Biochemist: A glutamate sits between a tryptophan and a proline in one loop of our target, a protein tyrosine phosphatase family protein from Verrucomicrobiae. The target reads: MSNLEHIRNFLRINDQLATSGMPKPEDFVAMQRSGFEVVINLALPTSDDAVSNEGELVSAQGMTYVHIPVKFEAPQTSDFERFSRMLRACDGQKVFVHCAANFRVSAFVFLHRVRHGADRSVAEQDLTRVWEPDDRWREFLNNSLLGWGLPPLQNNSP

The starting binder is a nanobody, numbered sequentially along its chain: EVQLQASGGGLVQPGGSLRLSCAASGITSRPLLPSWYRQAPGKQREVVATITSLGRTNYQDSVEGRFTISRDMAKNTVYLQMNSLKPEDTAVYFCNAWIFEGGLKEYWGQGTQVTVSS

Backbone model:
């Protein structure tokens, strides 16, 4: 059994994509052993528990490391677009995406999946298994959806 | 200064009940994803229950149906009602939340011991 499920706020999206909060240095070995090929980090380098040599650790396992820092308090469309293009470039590879708490990641993965035709209700379920986005992130998500001609998030909790 | 204060632990017989409380102080924003974790001797800390800002709850399979997480938003307090306690529930229980105070950070309360023994 893989040890990856102990990582904070871990969520397996499908056979090719898993998400989480901040891993520990030893988790990158476990990612490689589980067949992951790419690690994308959306946390700031200044995040608590950030692994200062993460790129070195990931690369030492033969995996590709991508760092796209996203400020939790100020998500930008350009951050999402950079992430989404990178994730598309990784089609056919097994990708692990993390930040500090999986809040930023789950939101960006939601947008990516919906824009590329995933079942809306399934994508919303996966997002809300991690968190119900706060007002700032809900506004960012809804502005993105609206810009694509899609309905905004409903009150997606009772 | 942000603090989470956990309380309510104790010694109880199998089948008994306890109610844990976790109060947040020193905050200016609502805690995100308040949770209860537990750590048994020699084991890793594991999530027991979570509650979202809109009240959605999730439970570890082993406690579902026996434990109930709830919150009082006016008091910034999260509760864990533990019923039908079993010896395997013996652990130190920790409350946890993510709070934005100049940056998004994870906070932990001090542990409170729950011991289920005859």
């Amino acid at each position: 059994m893989s040890n990856l499920e102990h990582i904070r706020n871990f969520l397996r999206i499908n056979d090719q994509l898993a998400t989480s909060g901040m891993p520990k240095p030893e988790d990158f070995v476990a990612m490689q052993r589980s067949g992951f090929e790419v690690v994308i980090n959306l946390a700031l380098p200044t995040s608590d528990d950030a692994v200062s040599n993460e790129g070195e650790l990931v690369s030492a396992q033969g995996m590709t490391y991508v760092h796209i820092p996203v400020k939790f308090e100020a998500p930008q469309t350009s951050d999402f677009e950079r992430f989404s293009r990178m994730l598309r470039a990784c089609d056919g590879q097994k990708v692990f995406v993390h930040c500090a708490a999986n809040f930023r990641v789950s939101a960006f993965v939601f947008l990516h999946r919906v824009r590329h035709g995933a079942d809306r209700s399934v994508a919303e379920q996966d997002l809300t298994r991690v968190w119900e986005p706060d007002d700032r992130w809900r506004e960012f998500l809804n502005n993105s959806l609206l810009g694509w001609g899609l309905p905004p998030l409903q009150n997606n909790s009772p | 200064e942000v603090q989470l204060q956990a309380s309510g632990g104790g010694l109880v017989q199998p089948g008994g009940s306890l109610r844990l409380s976790c109060a947040a102080s020193g905050i200016t924003s609502r805690p995100l994803l308040p949770s209860w974790y537990r750590q048994a001797p020699g084991k890793q800390r594991e999530v027991v229950a979570t509650i979202t800002s809109l009240g959605r709850t999730n439970y570890q399979d082993s406690v579902e149906g026996r434990f109930t997480i709830s919150r009082d938003m006016a008091k910034n307090t999260v509760y864990l009602q533990m019923n039908s306690l079993k010896p395997e529930d013996t652990a130190v229980y920790f409350c946890n939340a993510w709070i934005f105070e100049g940056g998004l950070k994870e906070y932990w309360g001090q542990g409170t011991q729950v011991t289920v023994s005859s």

Structural biologist: All the structures and binding effects here are computed and would need confirming by experiment. The starting nanobody has no reliably predicted position on the target.

Biochemist: What does F100K, in the binder's CDR3, do?

Structural biologist: It underperforms the start in silico. An aromatic ring gives way to a flexible, charged chain, but neither version docks convincingly, so no contact explains the difference.

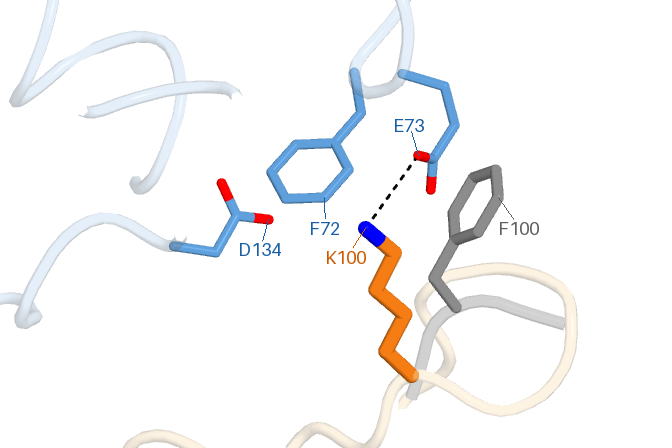
F100K near target F72, E73 and D134, with the old side chain gray, the new one orange and target residues blue. Each close-up shows one of several predicted models, with close polar atoms joined by dashes; the text counts only contacts that most of the models share.

Biochemist: And L33F, in CDR1?

Structural biologist: That also ranks worse than the start. The placement stays uncertain, so I can't say why the larger ring fares badly.

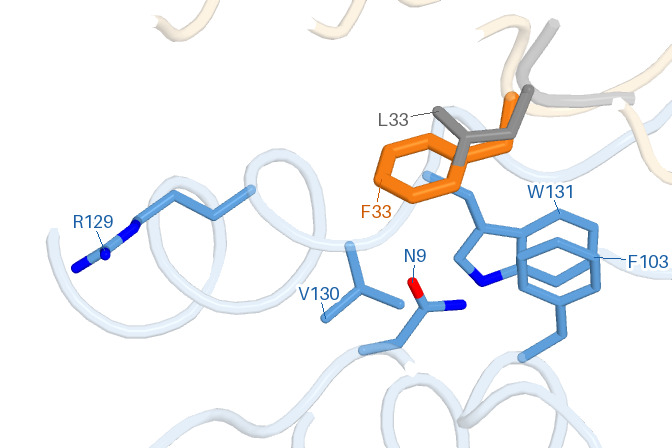
L33F with target N9, F103, V130 and W131.

Biochemist: How about L54R, in CDR2?

Structural biologist: It ranks better and becomes the best design so far. A credible pose appears, with R54 making a backbone hydrogen bond to the target's E132, that loop glutamate, and lying against E132, R138 and N156. A long, polar side chain probably suits this surface better than leucine, despite the like charge of R138.

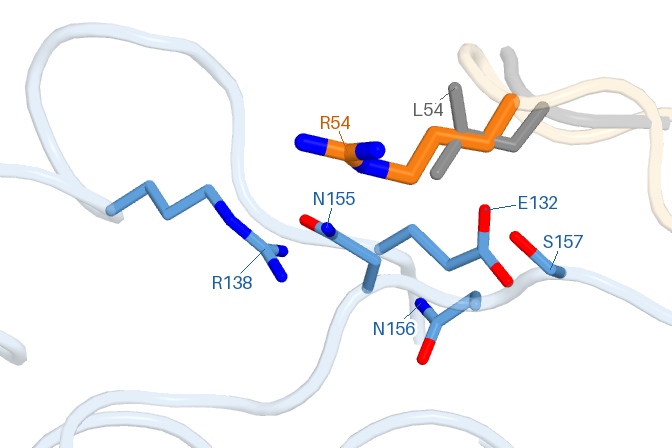
L54R with target E132, R138 and N156.

Biochemist: On top of that, R30S/R56K, in CDR1 and CDR2?

Structural biologist: The pair outperforms L54R alone in silico, and both changes stay. Binder position 30 has no lasting contact either way. K56 preserves the arginine's hydrogen bond to target T128 and also rests against that residue. The slimmer lysine may fit more snugly, but the two effects can't be separated.

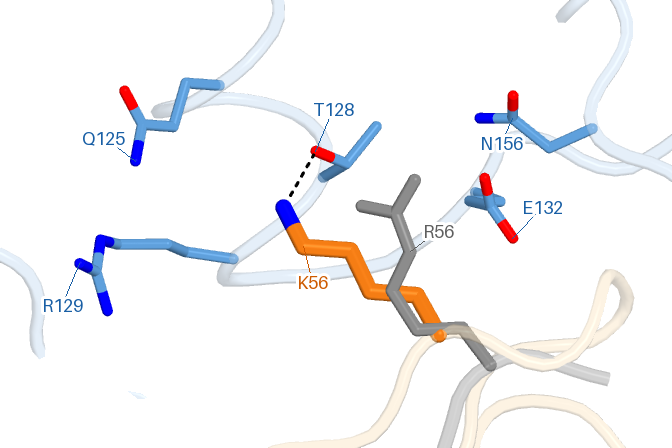
R56K with target T128, R129 and E132.

Biochemist: What if CDR3 takes E106D?

Structural biologist: The candidate ranks better, so we keep it. Both acids form a salt bridge with target R8 and sit near the like-charged D49. Aspartate gives up the glutamate's packing against R8, while the binder's Y37 and N96 gain hydrogen bonds to that arginine and W98 settles against it. The shorter acid seems to let its neighbours gather around R8.

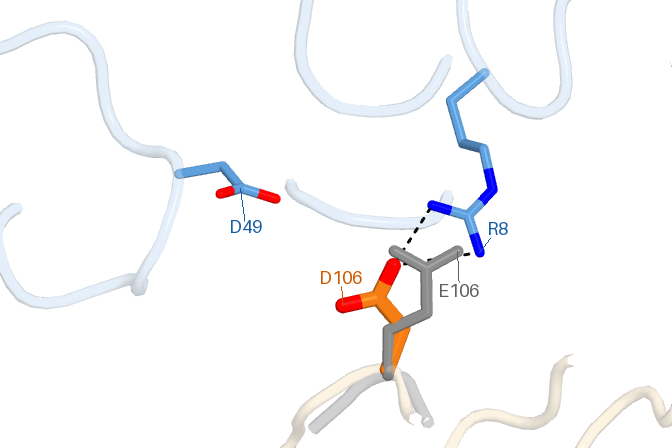
E106D with target R8 and D49.

Biochemist: Back in CDR2, T52H/K56Y?

Structural biologist: That ranks far worse than the best design so far. T52 lies against target W131 and E132 and hydrogen-bonds to E132, whereas histidine only grazes the stretch from T128 to E132. Y56 trades its hold on T128 for packing on E132, and binder R54 loses its backbone bond to E132. Two rings may crowd the loop, though this candidate can't apportion the blame.

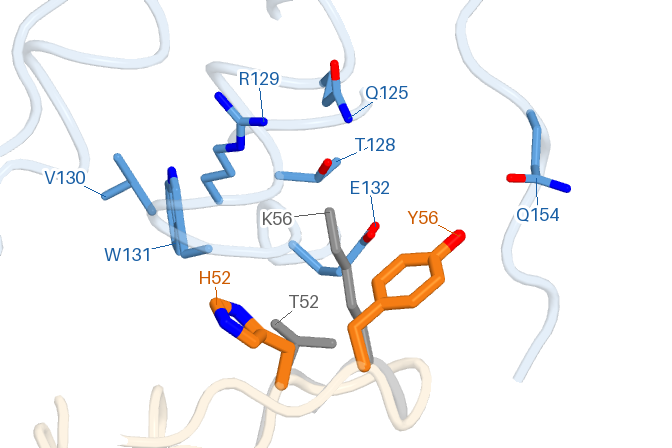
T52H/K56Y with target T128, W131 and E132.

Biochemist: And L104V, in CDR3?

Structural biologist: It underperforms by a wide margin in silico. The binder's leucine touches two target phenylalanines, F72 and F103, while valine reaches only F72. In CDR2, S53 also loses a hydrogen bond to the E132 backbone, and R54 leaves N156. Leucine's extra length probably helps seat the whole binder.

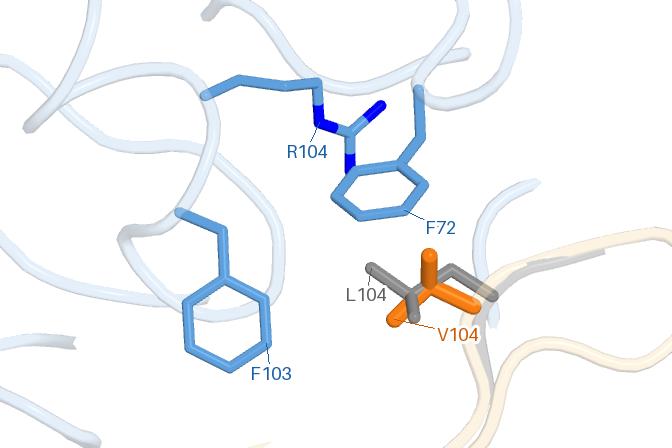
L104V with target F72, F103 and R104.

Biochemist: What comes of L32Y/R54G/K56F/N96E, across all three CDRs?

Structural biologist: It ranks far worse, and no dependable pose remains. In the best design so far, L32 nestles against target F72, F103 and W131, R54 bonds to E132, K56 to T128 and N96 to R8. With all of those disturbed together, no single change can be blamed.

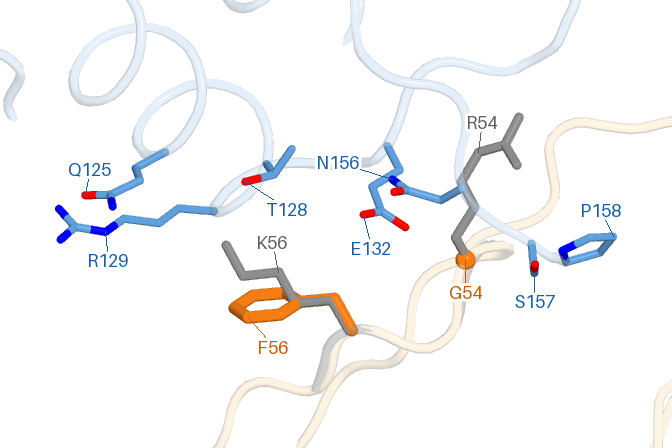
R54G/K56F laid onto the earlier design's pose, with target T128, E132 and N156.

Biochemist: Suppose CDR2 takes T52G.

Structural biologist: This one outperforms the best design so far in silico and replaces it. Threonine's packing on target W131 and E132 goes, along with its hydrogen bond, and glycine merely brushes E132. Yet binder S53, G55 and K56 all gain backbone hydrogen bonds to E132. I infer that removing the side chain lets the loop close around the glutamate, which also fits the poor showing of the histidine candidate.

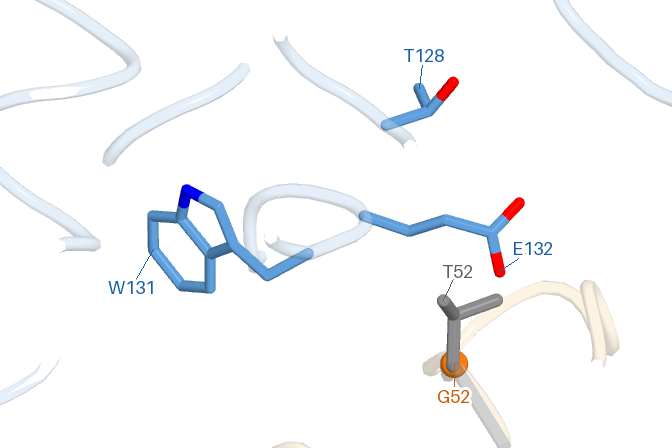
T52G with target T128, W131 and E132.

Biochemist: What about P34M, in CDR1?

Structural biologist: It ranks worse. Neither residue has a persistent target contact, but binder Y37 and N96 lose their hydrogen bonds to R8, and S53 loses its backbone bond to E132. Proline's rigidity may hold the binder in a shape that serves both patches.

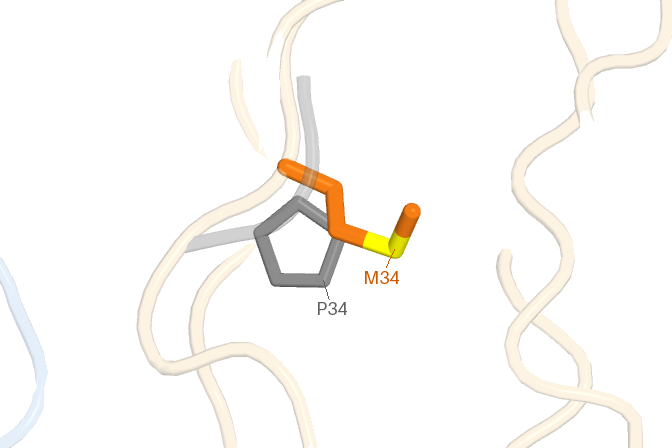
P34M, with no target residue close enough to draw.

Biochemist: And G103E, in CDR3?

Structural biologist: It ranks about the same and isn't adopted. The glycine makes no regular contact, while the glutamate comes near the like-charged target D48, and binder R54 picks up packing on N155. Neither seems to matter much on balance.

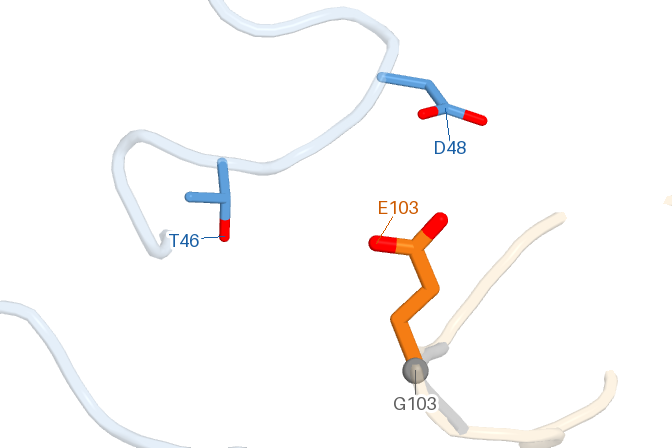
G103E with target T46 and D48.

Biochemist: How does S29G fare, in CDR1?

Structural biologist: The ranking is essentially unchanged, so serine stays. Neither residue engages the target consistently, which may be why the side chain is dispensable.

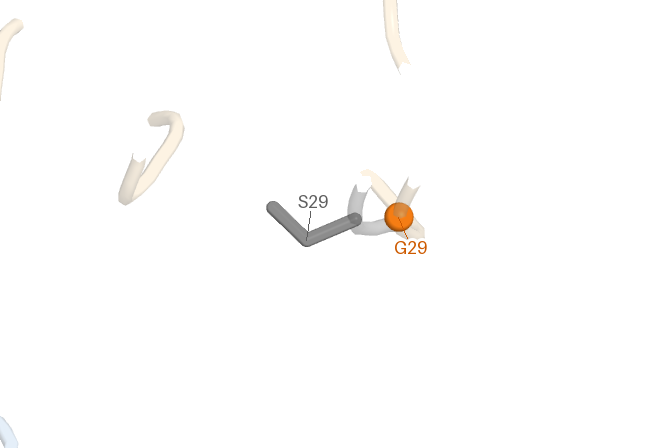
S29G, with no target residue near enough to show.

Biochemist: Then R54N, in CDR2?

Structural biologist: It underperforms heavily in silico. Arginine bonds to target E132 through the backbone and lies along E132 and R138, but asparagine hardly reaches T128 or E132. Binder S53 gains packing on E132, yet it and G55 lose their backbone bonds to it, and K56 no longer rests on T128. Polarity alone looks insufficient: arginine's reach, and perhaps its charge, may steady the loop.

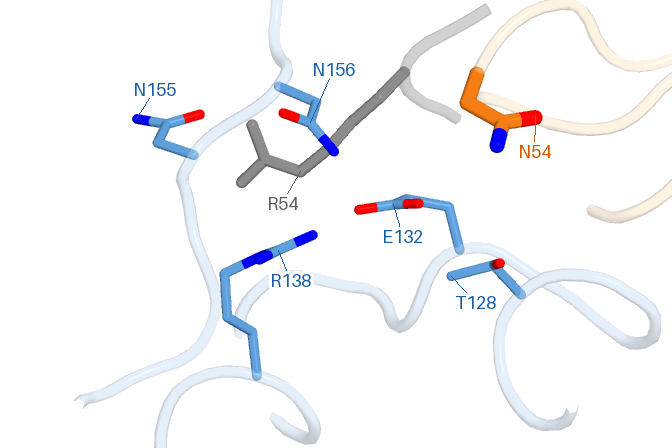
R54N with target T128, E132 and R138.

Biochemist: What about P31I/R54G/K56R/D106H, again spanning the three CDRs?

Structural biologist: That candidate ranks far worse, with no trustworthy placement. Binder P31 has no stable contact to lose, but R54 and K56 hold target E132 and T128, and D106 supplies the salt bridge to R8. Altering both polar patches may be too much, though the individual costs are unknown.

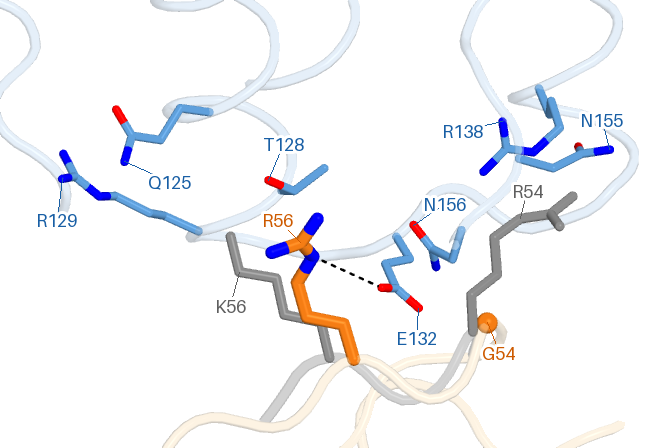
K56R/R54G with target T128, E132 and R138.

Biochemist: And N58L in CDR2 with F100W/L104I/K105N in CDR3?

Structural biologist: It too ranks far worse and can't be placed reliably. Beforehand, binder N58 just skims target T128 and R129, F100 packs against F72 and E73, L104 against F72 and F103, and K105 against D48. Reshaping the side chains around F72 could spoil the fit, but none of these changes is isolated.

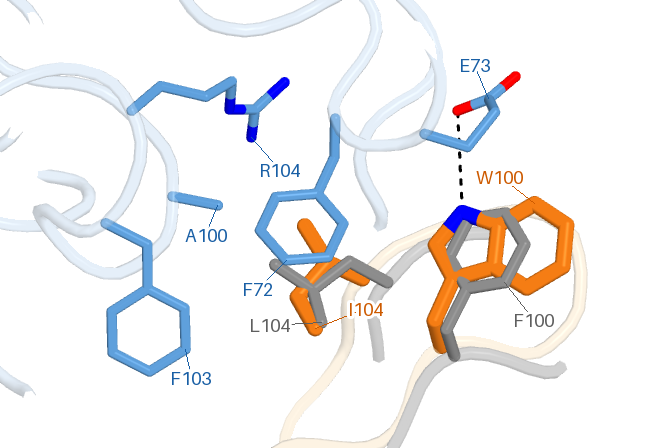
L104I/F100W with target F72, E73 and F103.

Biochemist: What does K56Y do by itself, in CDR2?

Structural biologist: In silico it greatly underperforms the best design so far. Tyrosine retains the packing on target T128 and E132 and the backbone bond to E132, but loses the hydrogen bond to T128. That bond, which both lysine and arginine make, is the likeliest cause, perhaps together with the positive charge beside E132.

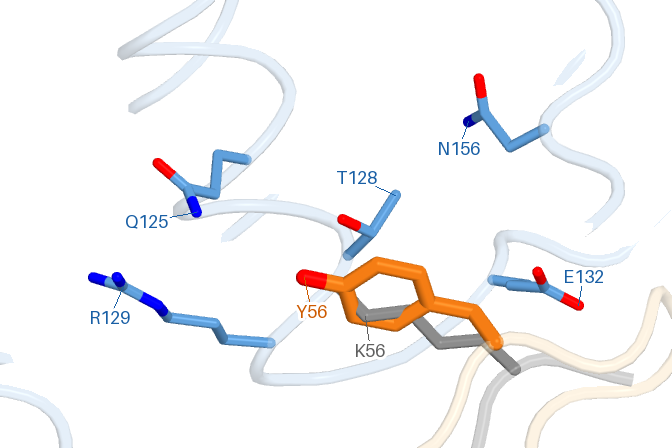
K56Y with target T128, R129 and E132.

Biochemist: How about S29G in CDR1 with I99L/E101D/G103E in CDR3?

Structural biologist: Together they rank better, and all four are carried forward. Binder positions 29, 99 and 101 make no sustained target contact before or after, and E103 again sits near the like charge of D48, so contacts don't explain the gain. S29G and G103E are each neutral alone, which points to I99L, E101D or some effect of the combination.

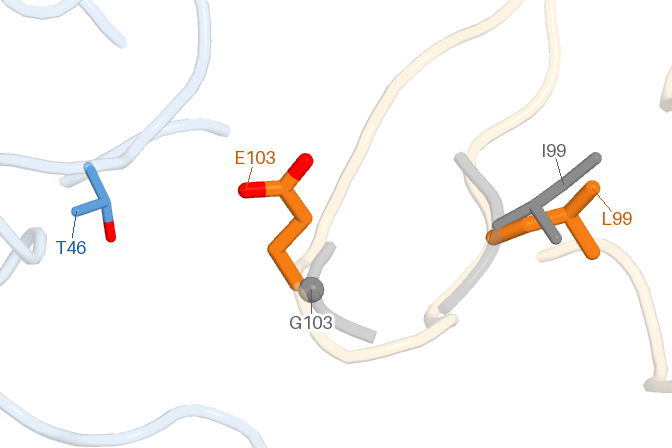
G103E/I99L with target T46.

Biochemist: And G55W, in CDR2?

Structural biologist: It ranks far worse. Glycine makes a backbone hydrogen bond to target E132, and with tryptophan there is no longer a convincing pose. The loop probably needs glycine's small size or backbone freedom here.

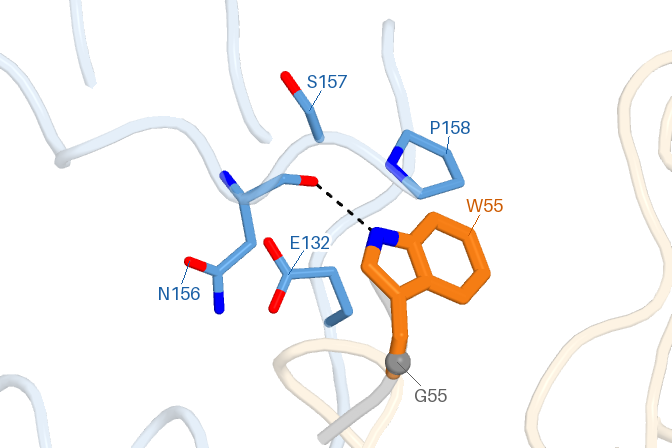
G55W with target E132, N156, S157 and P158.

Biochemist: So which design comes out on top?

Structural biologist: The one carrying S29G/R30S/T52G/L54R/R56K/I99L/E101D/G103E/E106D. It ranks far better than the start and has a confidently predicted interface. Its sequence is: EVQLQASGGGLVQPGGSLRLSCAASGITGSPLLPSWYRQAPGKQREVVATIGSRGKTNYQDSVEGRFTISRDMAKNTVYLQMNSLKPEDTAVYFCNAWLFDGELKDYWGQGTQVTVSS

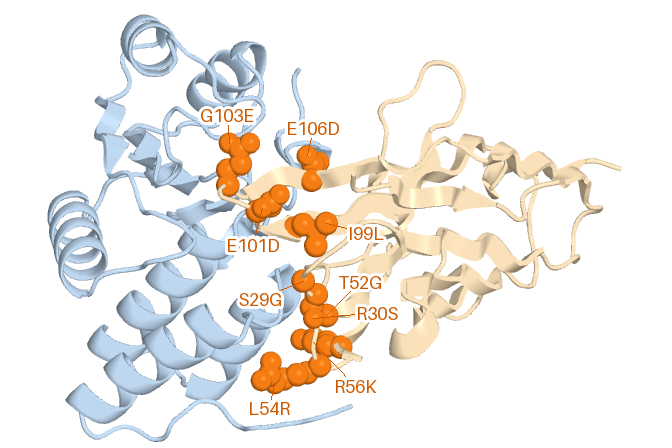
The whole final complex, with the target pale blue, the binder pale orange and side chains that differ from the start as orange spheres.

Biochemist: What does this target want from a binder?

Structural biologist: The predictions favor holding three patches at once. Target E132 is cradled by the CDR2 backbone from S53 to K56. That works best with glycine at 52 and 55, a long arginine at 54, and a lysine at 56 that can hydrogen-bond to target T128.

Target R8 favors a short acid at binder position 106, with hydrogen bonds from Y37 and N96 and the ring of W98 alongside. Nearby, framework Q44 bonds to target H6.

Target F72 and F103 favor hydrophobic cover from the binder's L32, L33, W98, F100 and L104, with leucine's reach at 104 appearing especially useful.

The predictions argue against bulky rings at binder positions 55 and 56, shorter side chains at 54 and 104, and swapping P34 for methionine, even though that proline has no steady contact of its own. Positions 29 and 103 look more forgiving, and a nearby like charge appears tolerable, as R54, E103 and D106 all have one.